Researcher: How can an antibody cover exposed hydrophobic side chains while accommodating the acids and polar groups beside them? That is the problem at this site on a phosphopantetheine-binding protein from Actinomycetes.

The target sequence is: MDISPPPTEHELRAVIAPALGIEPALIEPDANLVLLGLSSLEIMRLVSRWRKARVPVQFDELVAAPTLNGWLAHFASLAPAVPGDAGAV

The starting antibody Fv is: VH: EVQLVQSGAEVKKPGASVKVSCKASGYSDRLHIDHWVRQAPGQGLEWIGGIITYAGRTFYRRKFQGRVTMTADTSTSTVYMELSSLRSEDTAVYYCARFVLVIPEQPVYWGQGTLVTVSS VL: DVQVTQSPSSLSASVGDRVTITCRSSQSDLDIIIYKFLSWYLHKPGKAPQLLIYEVSKRASGVPDRFSGSGSGTDFTLTISSLQPEDFATYYCQQQYKLGQTFGQGTKVEIK

Co-folded model of the target and the binder:
């Protein structure tokens, strides 16, 4: 089963910004996106889009930490472990 | 600690405009939204709209669309709400409220209120 | 447009009583109930509103633990487990949807 790479921060800002009516560069990474006006429906649309593109994003994780940094952390957790990192101790 | 100080009471005639100011002092950051809320005599709290100053974004309740304008002056840490075409039912205490956007807490700071009286 | 209805509109109680206030939100989009930005405020005449509860059940900083919030779906409750003299006020629930804010009509809590 193929898993597509998750969005970069740049790509993430580009898809969120229209929903907020805010320039992508002005989205503060720790700002609460829901308080900035992002709806559950908009989050569900993004999840559906990413799952269709074979990114196994979890809606509950995005809602639990609704910030750019929280979403980037969730996307990072979807990557497989890098072989060889355990030997670097 | 953020403190919000509003401009003083105003008396206006029907058809006039009023501009209420809300100045922030203390520690200030870019991670907030400022909302405006009013309370008419004997009534509950009513939301008017708000401004996300650092992003240049305003948003208004439909009821006030076309009569309200919210602006900011970042050099003085002041936000403004202007309400035009005043009617007697616009008589109220007007509050600014600052919502801090940083998780995990959601502090909200309120101004002291500004009485606007609209009478002939 | 989200509408919010509080019950009761007023009540009389004594110091030490358990007080329960309810809030029902109408929603045009039921999917947003997974996380609800519903808050409770205390408001006294001549004072600014004071945040008590945010995100349904989280107490704001400095708020005594006799205040608790709960709810699911469209029904929400503020509970004051043992009413104190400083708790006589009007209480508002407030629902956020996107950037919009909707207040309930208020519940006045008066001393018996």
């Amino acid at each position: 089963m193929d898993i597509s790479p998750p969005p970069t921060e740049h790509e993430l800002r580009a898809v969120i910004a229209p929903a907020l009516g805010i320039e992508p560069a002005l989205i503060e990474p720790d700002a609460n996106l829901v308080l900035l006006g992002l709806s559950s429906l908009e989050i569900m649309r993004l999840v559906s889009r990413w799952r269709k593109a074979r990114v196994p994003v979890q809606f509950d994780e995005l809602v639990a930490a609704p910030t750019l940094n929280g979403w980037l952390a969730h996307f990072a957790s979807l990557a497989p472990a890098v072989p060889g990192d355990a030997g670097a101790v | 600690e953020v403190q919000l100080v509003q401009s003083g009471a105003e008396v206006k005639k029907p058809g006039a405009s009023v501009k209420v100011s809300c100045k922030a002092s203390g520690y200030s950051d870019r991670l907030h939204i400022d909302h405006w809320v009013r309370q008419a005599p004997g009534q509950g709290l009513e939301w008017i709209g708000g401004i996300i100053t650092y992003a240049g974004r305003t948003f208004y309740r439909r009821k006030f669309q076309g009569r309200v304008t919210m602006t900011a002056d970042t050099s003085t840490s002041t936000v403004y709400m202007e309400l035009s075409s005043l009617r007697s039912e616009d008589t109220a205490v007007y509050y600014c409220a600052r919502f801090v956007l940083v998780i995990p807490e959601q502090p909200v700071y309120w101004g002291q209120g500004t009485l606007v009286t609209v009478s002939s | 447009d989200v509408q919010v209805t509080q019950s009761p509109s007023s009540l009389s109680a004594s110091v030490g009583d358990r007080v329960t206030i309810t809030c029902r939100s109408s929603q045009s989009d039921l999917d947003i109930i997974i996380y609800k930005f519903l808050s409770w405020y205390l408001h006294k005449p001549g004072k600014a509103p004071q945040l008590l509860i945010y995100e349904v059940s989280k107490r704001a900083s400095g708020v005594p633990d006799r205040f608790s919030g709960s709810g699911s779906g469209t029904d929400f409750t503020l509970t004051i487990s043992s009413l104190q003299p400083e708790d006589f006020a009007t209480y508002y629930c407030q629902q956020q949807y996107k950037l919009g804010q909707t207040f309930g009509q208020g519940t006045k809590v008066e001393i018996k």

Modeller: Every structure and binding verdict here comes from computation, not measurement. Binder residues are labelled HC for heavy chain or LC for light chain, and unlabelled residues are the target's. Numbering is sequential along each chain.

At the start, HC Leu101, LC Phe37 and LC Leu99 gather around the target's Val34, Leu35, Leu36 and Gly37. HC Arg30 forms a salt bridge with Glu28, and HC Arg57 hydrogen-bonds to the Leu20 backbone. Each trial is compared with the baseline, the best design so far.

Researcher: What does LC p.Leu99Phe do in CDR-L3?

Modeller: By the model, binding is about as likely as before. The ring lies against Leu36 and Gly37 just as leucine does, while the pose shifts, trading CDR-H2 contacts for CDR-H1 contacts. The extra bulk finds no new partner, and leucine stays.

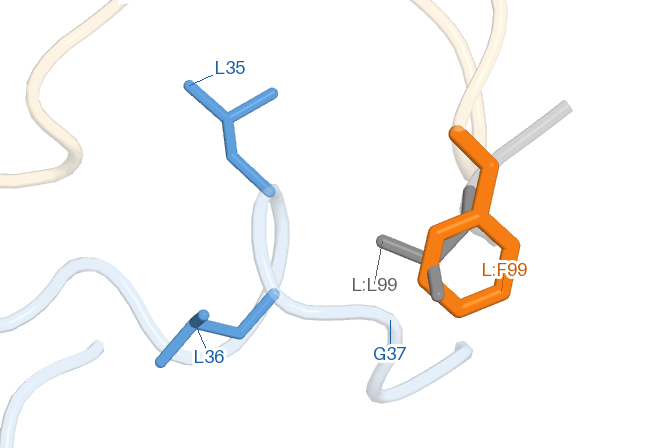
LC p.Leu99Phe, with the old side chain gray, the new one orange, and target Leu35, Leu36 and Gly37 blue. Each close-up shows one of several predicted models, with close polar atoms joined by dashes; the text counts only contacts that most of the models share.

Researcher: And LC p.Gln96Lys, in the same loop?

Modeller: The predicted chance of binding hardly moves. Glutamine only grazes Val34 and Leu35, and lysine holds no lasting contact, so there seems little to lose. The baseline stands.

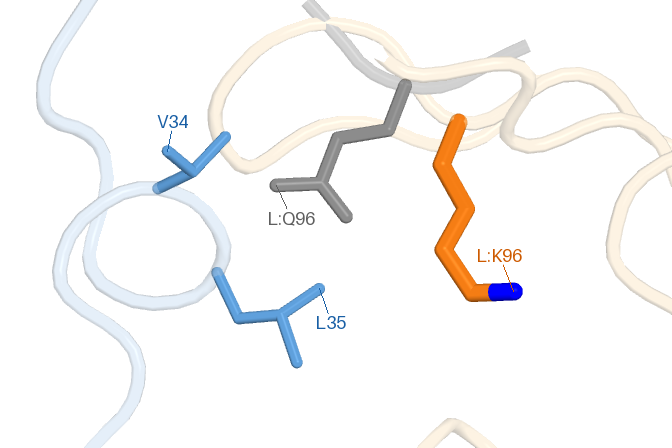
LC p.Gln96Lys beside target Val34 and Leu35.

Researcher: What about LC p.Ile34Val in CDR-L1?

Modeller: The model finds it about equally likely to bind, so it is not kept. The shorter side chain loses Phe59. Meanwhile LC Ile33 takes over Val34 and Val63 from LC Tyr35, which suggests that the loop compensates by rearranging.

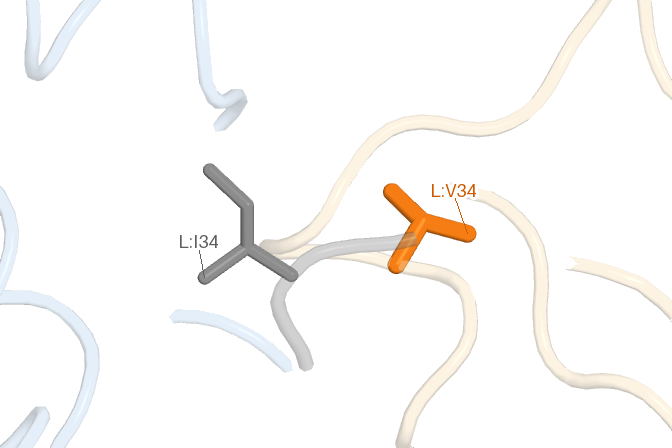
LC p.Ile34Val, with the old binder laid onto the new pose and no target residue near enough to draw.

Researcher: How does HC p.Ala55Val/LC p.Asp29Met fare?

Modeller: Modelled binding is no more or less likely, and neither replacement stays. In CDR-H2, valine rests on Ile22 as alanine does. LC position 29, in CDR-L1, has no stable target contact whether acidic or hydrophobic.

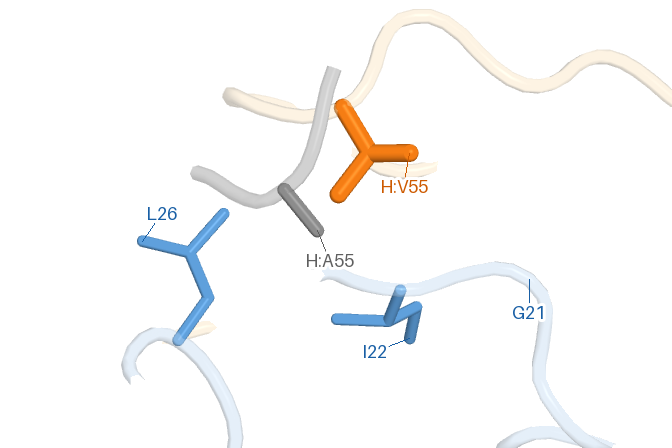
HC p.Ala55Val near target Gly21, Ile22 and Leu26.

Researcher: What follows from HC p.Arg57Glu/p.Leu101Trp?

Modeller: This design is far less likely to bind, by the model, and is dropped. In the baseline, the CDR-H2 arginine meets Leu20 and Gly21, and the CDR-H3 leucine covers Leu35 and Leu36. The variant cannot be placed reliably, so its contacts are unknown. An added acid near an acidic surface or an oversized ring could be responsible.

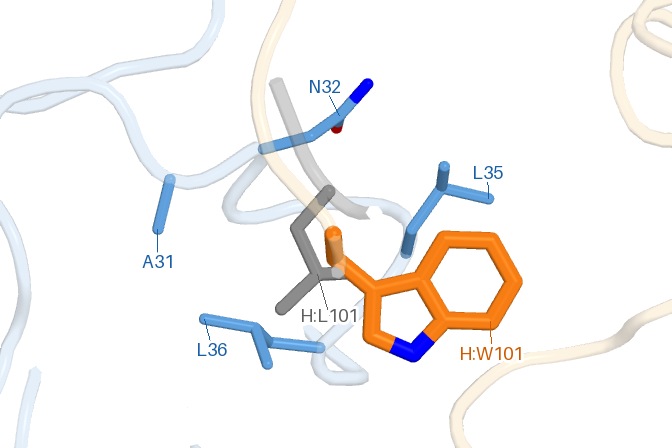
HC p.Leu101Trp with target Ala31, Asn32, Leu35 and Leu36.

Researcher: And HC p.Tyr54His/LC p.Gln96Phe?

Modeller: The predicted likelihood of binding stays level. In CDR-H2, histidine leans on Leu26, whereas tyrosine leans on Glu28. Phenylalanine settles against Leu35, but nearby LC Lys98 loses Gly37 and Ser39. Gains and losses may cancel, and the baseline is retained.

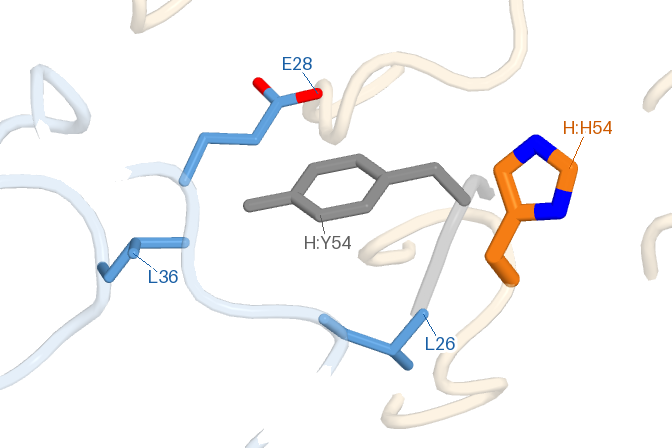
HC p.Tyr54His among target Leu26, Glu28 and Leu36.

Researcher: What happens with LC p.Lys98Ile in CDR-L3?

Modeller: It is about as likely to bind in the model, and is not adopted. Isoleucine touches the same Gly37 and Ser39, although the pose shifts. The lysine's charge therefore appears dispensable.

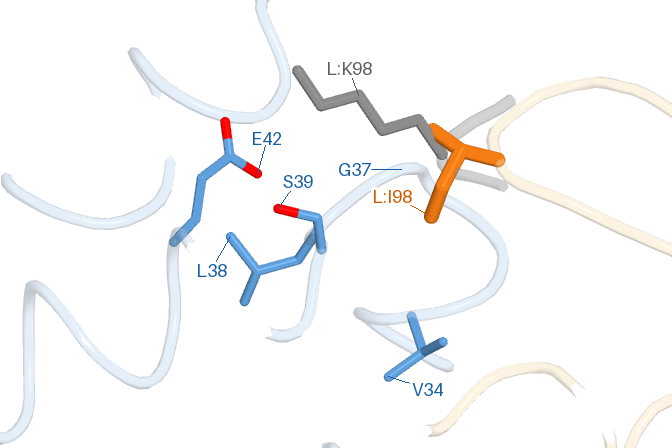
LC p.Lys98Ile with target Val34, Gly37, Leu38, Ser39 and Glu42.

Researcher: What about HC p.Ile103Trp in CDR-H3?

Modeller: By the model, this one is more likely to bind, and it becomes the baseline. Isoleucine reaches Asn32 and Pro66; tryptophan keeps both and adds Ala65 and Thr67. Its broad, flat ring plausibly spans these two target loops better, and aromatic faces often pair well with proline. The light chain also adjusts, with LC Ile34 leaving Phe59 and LC Ile33 meeting Ser40.

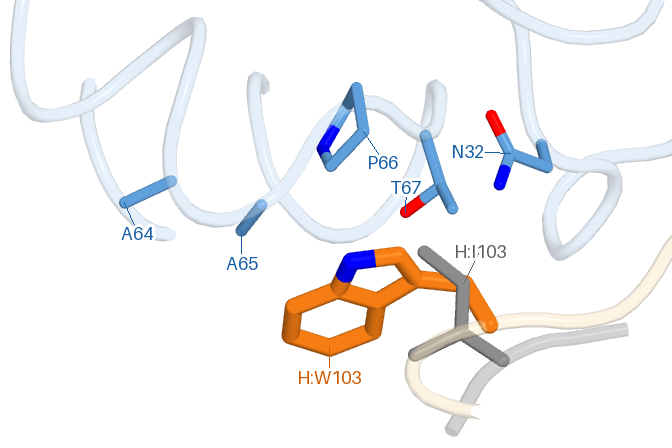
HC p.Ile103Trp with target Asn32, Ala64, Ala65, Pro66 and Thr67.

Researcher: On that baseline, what does LC p.Ile34Ala do?

Modeller: It leaves the computed likelihood of binding much the same. Isoleucine now only brushes Ser40, and alanine makes no regular contact, so trimming it seems to cost little. The baseline does not change.

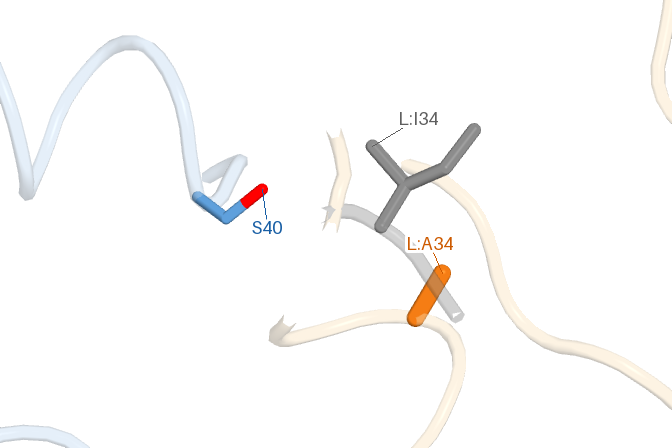
LC p.Ile34Ala near target Ser40.

Researcher: And HC p.Ile52Tyr/p.Gln106Met?

Modeller: The model makes binding less likely, so both are set aside. In CDR-H2, tyrosine presses against Ile22 and Leu36, which isoleucine only skims in this baseline. In CDR-H3, methionine keeps glutamine's contact with Leu35. These contacts do not explain the decline, and neither replacement is tested alone.

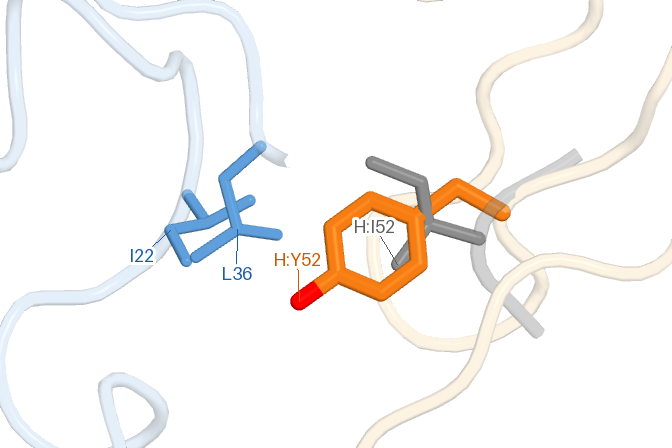
HC p.Ile52Tyr beside target Ile22 and Leu36.

Researcher: How does HC p.Trp103Leu compare?

Modeller: Binding is predicted to be less likely, and tryptophan stays. Leucine retains Thr67 and makes a backbone hydrogen bond with Asp30, but gives up Asn32, Ala65 and Pro66. With both leucine and isoleucine behind tryptophan, this position seems to need breadth as well as hydrophobicity.

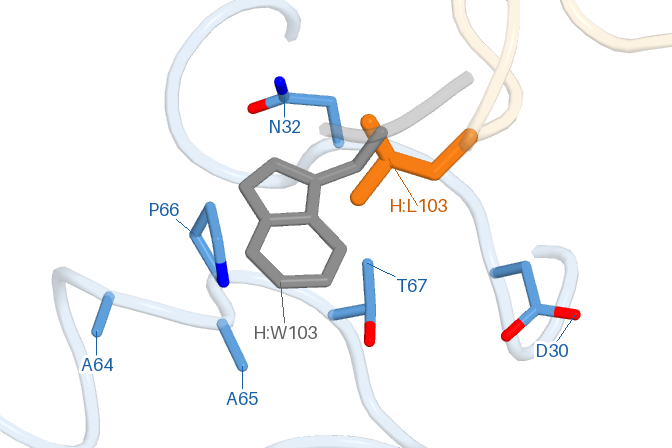
HC p.Trp103Leu with target Asp30, Asn32 and Ala64 through Thr67.

Researcher: What comes of HC p.Arg57Asn/p.Leu101Tyr?

Modeller: This pair is less likely to bind, by the model, and is not kept. Asparagine loses arginine's hydrogen bond to Leu20 and scarcely reaches Gly21. Tyrosine still covers Leu35 and Leu36 and adds a backbone hydrogen bond with Asn32. Both trials with an aromatic at HC position 101 fall behind, but both also alter HC Arg57, so the cause is unresolved.

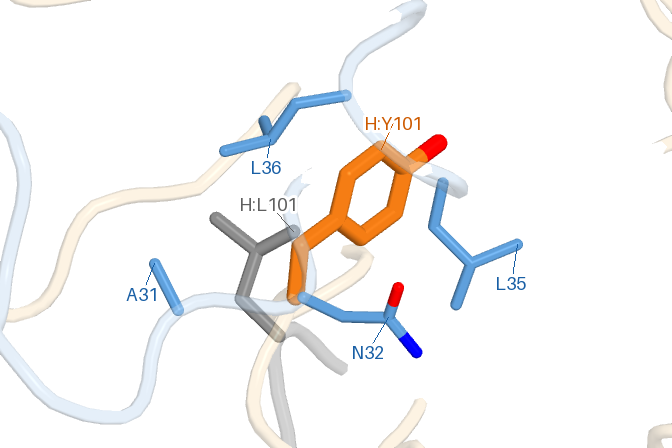
HC p.Leu101Tyr with target Ala31, Asn32, Leu35 and Leu36.

Researcher: And HC p.Arg57Leu alone?

Modeller: The model sees no real change in the chance of binding, and arginine stays. Leucine lacks the hydrogen bond and makes only glancing contact with Leu20, Gly21 and Ile22. That bond thus looks optional, which casts suspicion on the rings at HC position 101, though glutamate or asparagine could carry penalties that leucine avoids.

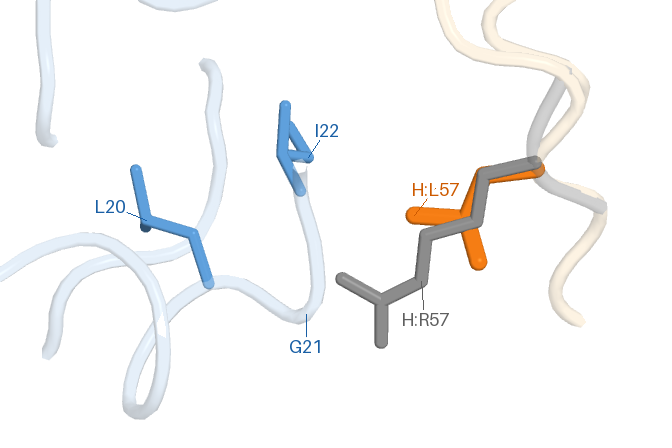
HC p.Arg57Leu near target Leu20, Gly21 and Ile22.

Researcher: What does LC p.Leu99Lys give?

Modeller: A design about equally likely to bind, by the model, so the baseline holds. Lysine gives up Leu36, keeps Gly37, and hydrogen-bonds to the backbones of Ala19 and Gly37. These polar contacts may offset the lost hydrophobic one.

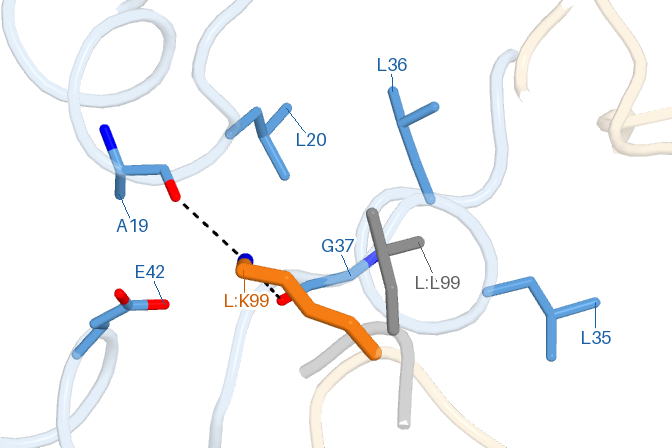
LC p.Leu99Lys with target residues including Ala19, Leu36 and Gly37.

Researcher: What about LC p.Ile34Ala/p.Phe37Tyr in CDR-L1?

Modeller: Together they make binding more likely in the model, and both enter the baseline. Alanine again loses the faint touch on Ser40. Where phenylalanine contacts Val34, tyrosine contacts Asn32, Val34 and Leu35 and hydrogen-bonds to Asn32. Since the alanine alone is neutral on the same baseline, tyrosine probably supplies the gain, offering a ring to the hydrophobic patch and a hydroxyl to its polar edge.

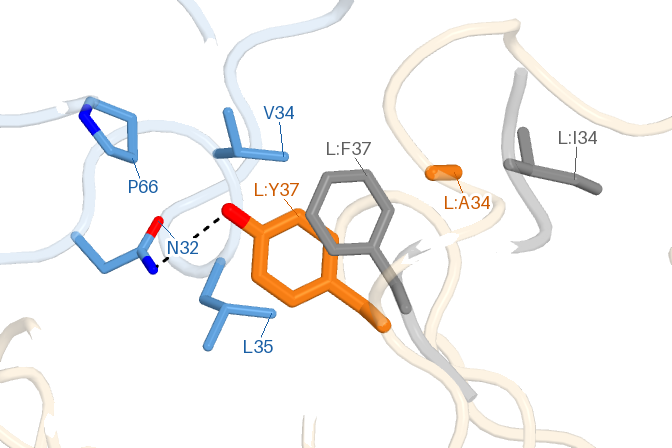
LC p.Ile34Ala/p.Phe37Tyr with target Asn32, Val34, Leu35 and Pro66, the old binder laid onto the new pose.

Researcher: And LC p.Ile33Asp/p.Glu55Asp?

Modeller: The predicted likelihood of binding falls, and neither is carried forward. LC Ile33 nestles among Val34, Ser40, Phe59 and Val63, whereas aspartate holds none of them, and LC Asp31 also loses Ser40. In CDR-L2, shortening the glutamate removes only a marginal contact with Asn32. Putting a charge at a mostly hydrophobic patch seems the likelier cause, although the trial does not isolate it.

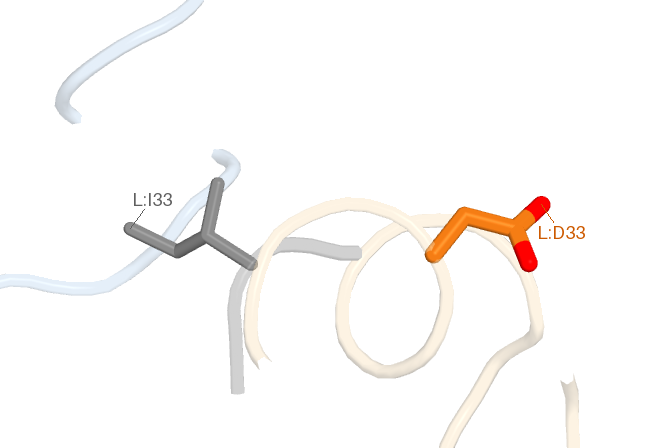
LC p.Ile33Asp, with the old binder laid onto the new pose and no target residue within drawing range.

Researcher: How does HC p.Leu31Trp fare in CDR-H1?

Modeller: It is less likely to bind, by the model, so leucine remains. Leucine touches Glu28 and Leu36, and its backbone hydrogen-bonds to Glu28. Tryptophan touches Glu28 and Ala31 but loses Leu36 and that bond, while HC Arg30 loses a salt bridge with Asp30. The larger ring may unsettle the loop's fit along this acidic stretch.

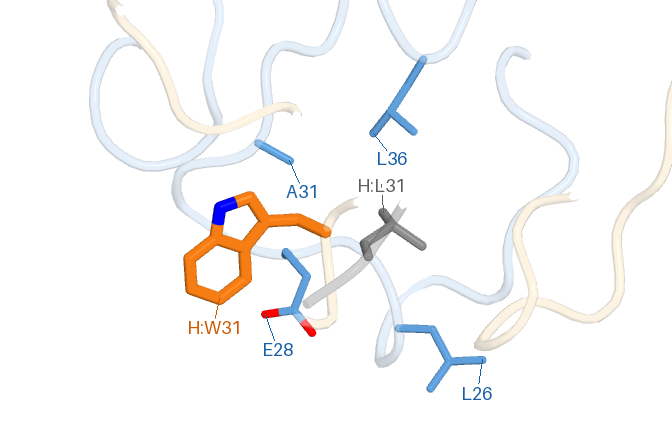
HC p.Leu31Trp among target Leu26, Glu28, Ala31 and Leu36.

Researcher: What does HC p.Tyr54Lys do?

Modeller: The model rates it more likely to bind, making it the baseline. Tyrosine here hardly reaches Leu26, while lysine lies against it and forms a salt bridge with Glu28. A hydrocarbon stem with a positive tip appears to suit this pairing of leucine and acid. Nearby, HC Ile52 gains firmer contact with Ile22 and Leu36.

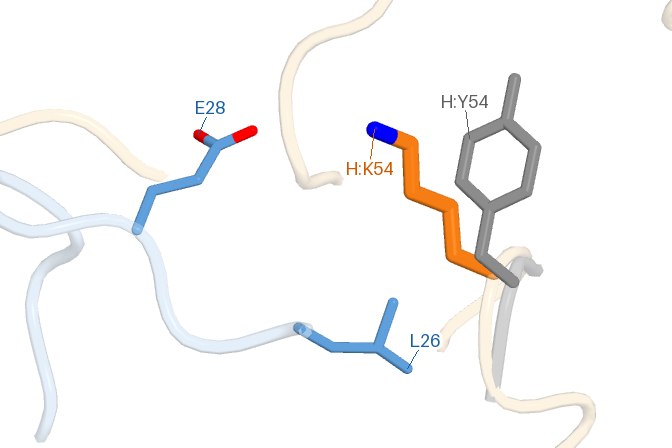
HC p.Tyr54Lys beside target Leu26 and Glu28.

Researcher: Which design is best overall?

Modeller: The one carrying HC p.Tyr54Lys/p.Ile103Trp and LC p.Ile34Ala/p.Phe37Tyr. By the model, it is far more likely to bind than the start, and its interface is predicted with confidence.

Its sequence is: VH: EVQLVQSGAEVKKPGASVKVSCKASGYSDRLHIDHWVRQAPGQGLEWIGGIITKAGRTFYRRKFQGRVTMTADTSTSTVYMELSSLRSEDTAVYYCARFVLVWPEQPVYWGQGTLVTVSS VL: DVQVTQSPSSLSASVGDRVTITCRSSQSDLDIIAYKYLSWYLHKPGKAPQLLIYEVSKRASGVPDRFSGSGSGTDFTLTISSLQPEDFATYYCQQQYKLGQTFGQGTKVEIK

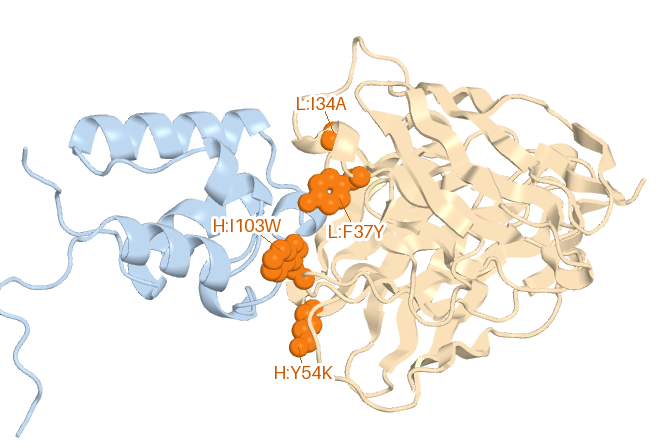
The whole final complex, with the target pale blue, the binder pale orange, and side chains that differ from the start as orange spheres.

Researcher: What does this target want from a binder?

Modeller: The predictions favor hydrophobic cover over Val34, Leu35 and Leu36, supplied by HC Leu101, HC Ile52, LC Leu99 and LC Tyr37. That tyrosine's hydrogen bond to Asn32 is not evident in the final complex, so its packing is the more consistent feature. Alongside, they favor a broad aromatic at HC position 103, spanning Asn32 and Ala65 through Thr67. LC Ile32 and LC Ile33 extend the hydrophobic cover over Met44, Phe59 and Val63, with LC Asp31 hydrogen-bonding to Ser40.

At the acidic loop, they favor positive side chains: HC Arg30 for Glu28 and Asp30, and HC Lys54 for Glu28, with HC Leu31 fitting beside them. LC positions 34, 96, 98 and 99 tolerate the replacements tried.

The predictions argue against leucine or isoleucine at HC position 103 and tryptophan at HC position 31. Less certainly, because the evidence comes from paired replacements, they disfavor an acid at LC position 33 and large aromatics at HC positions 52 and 101.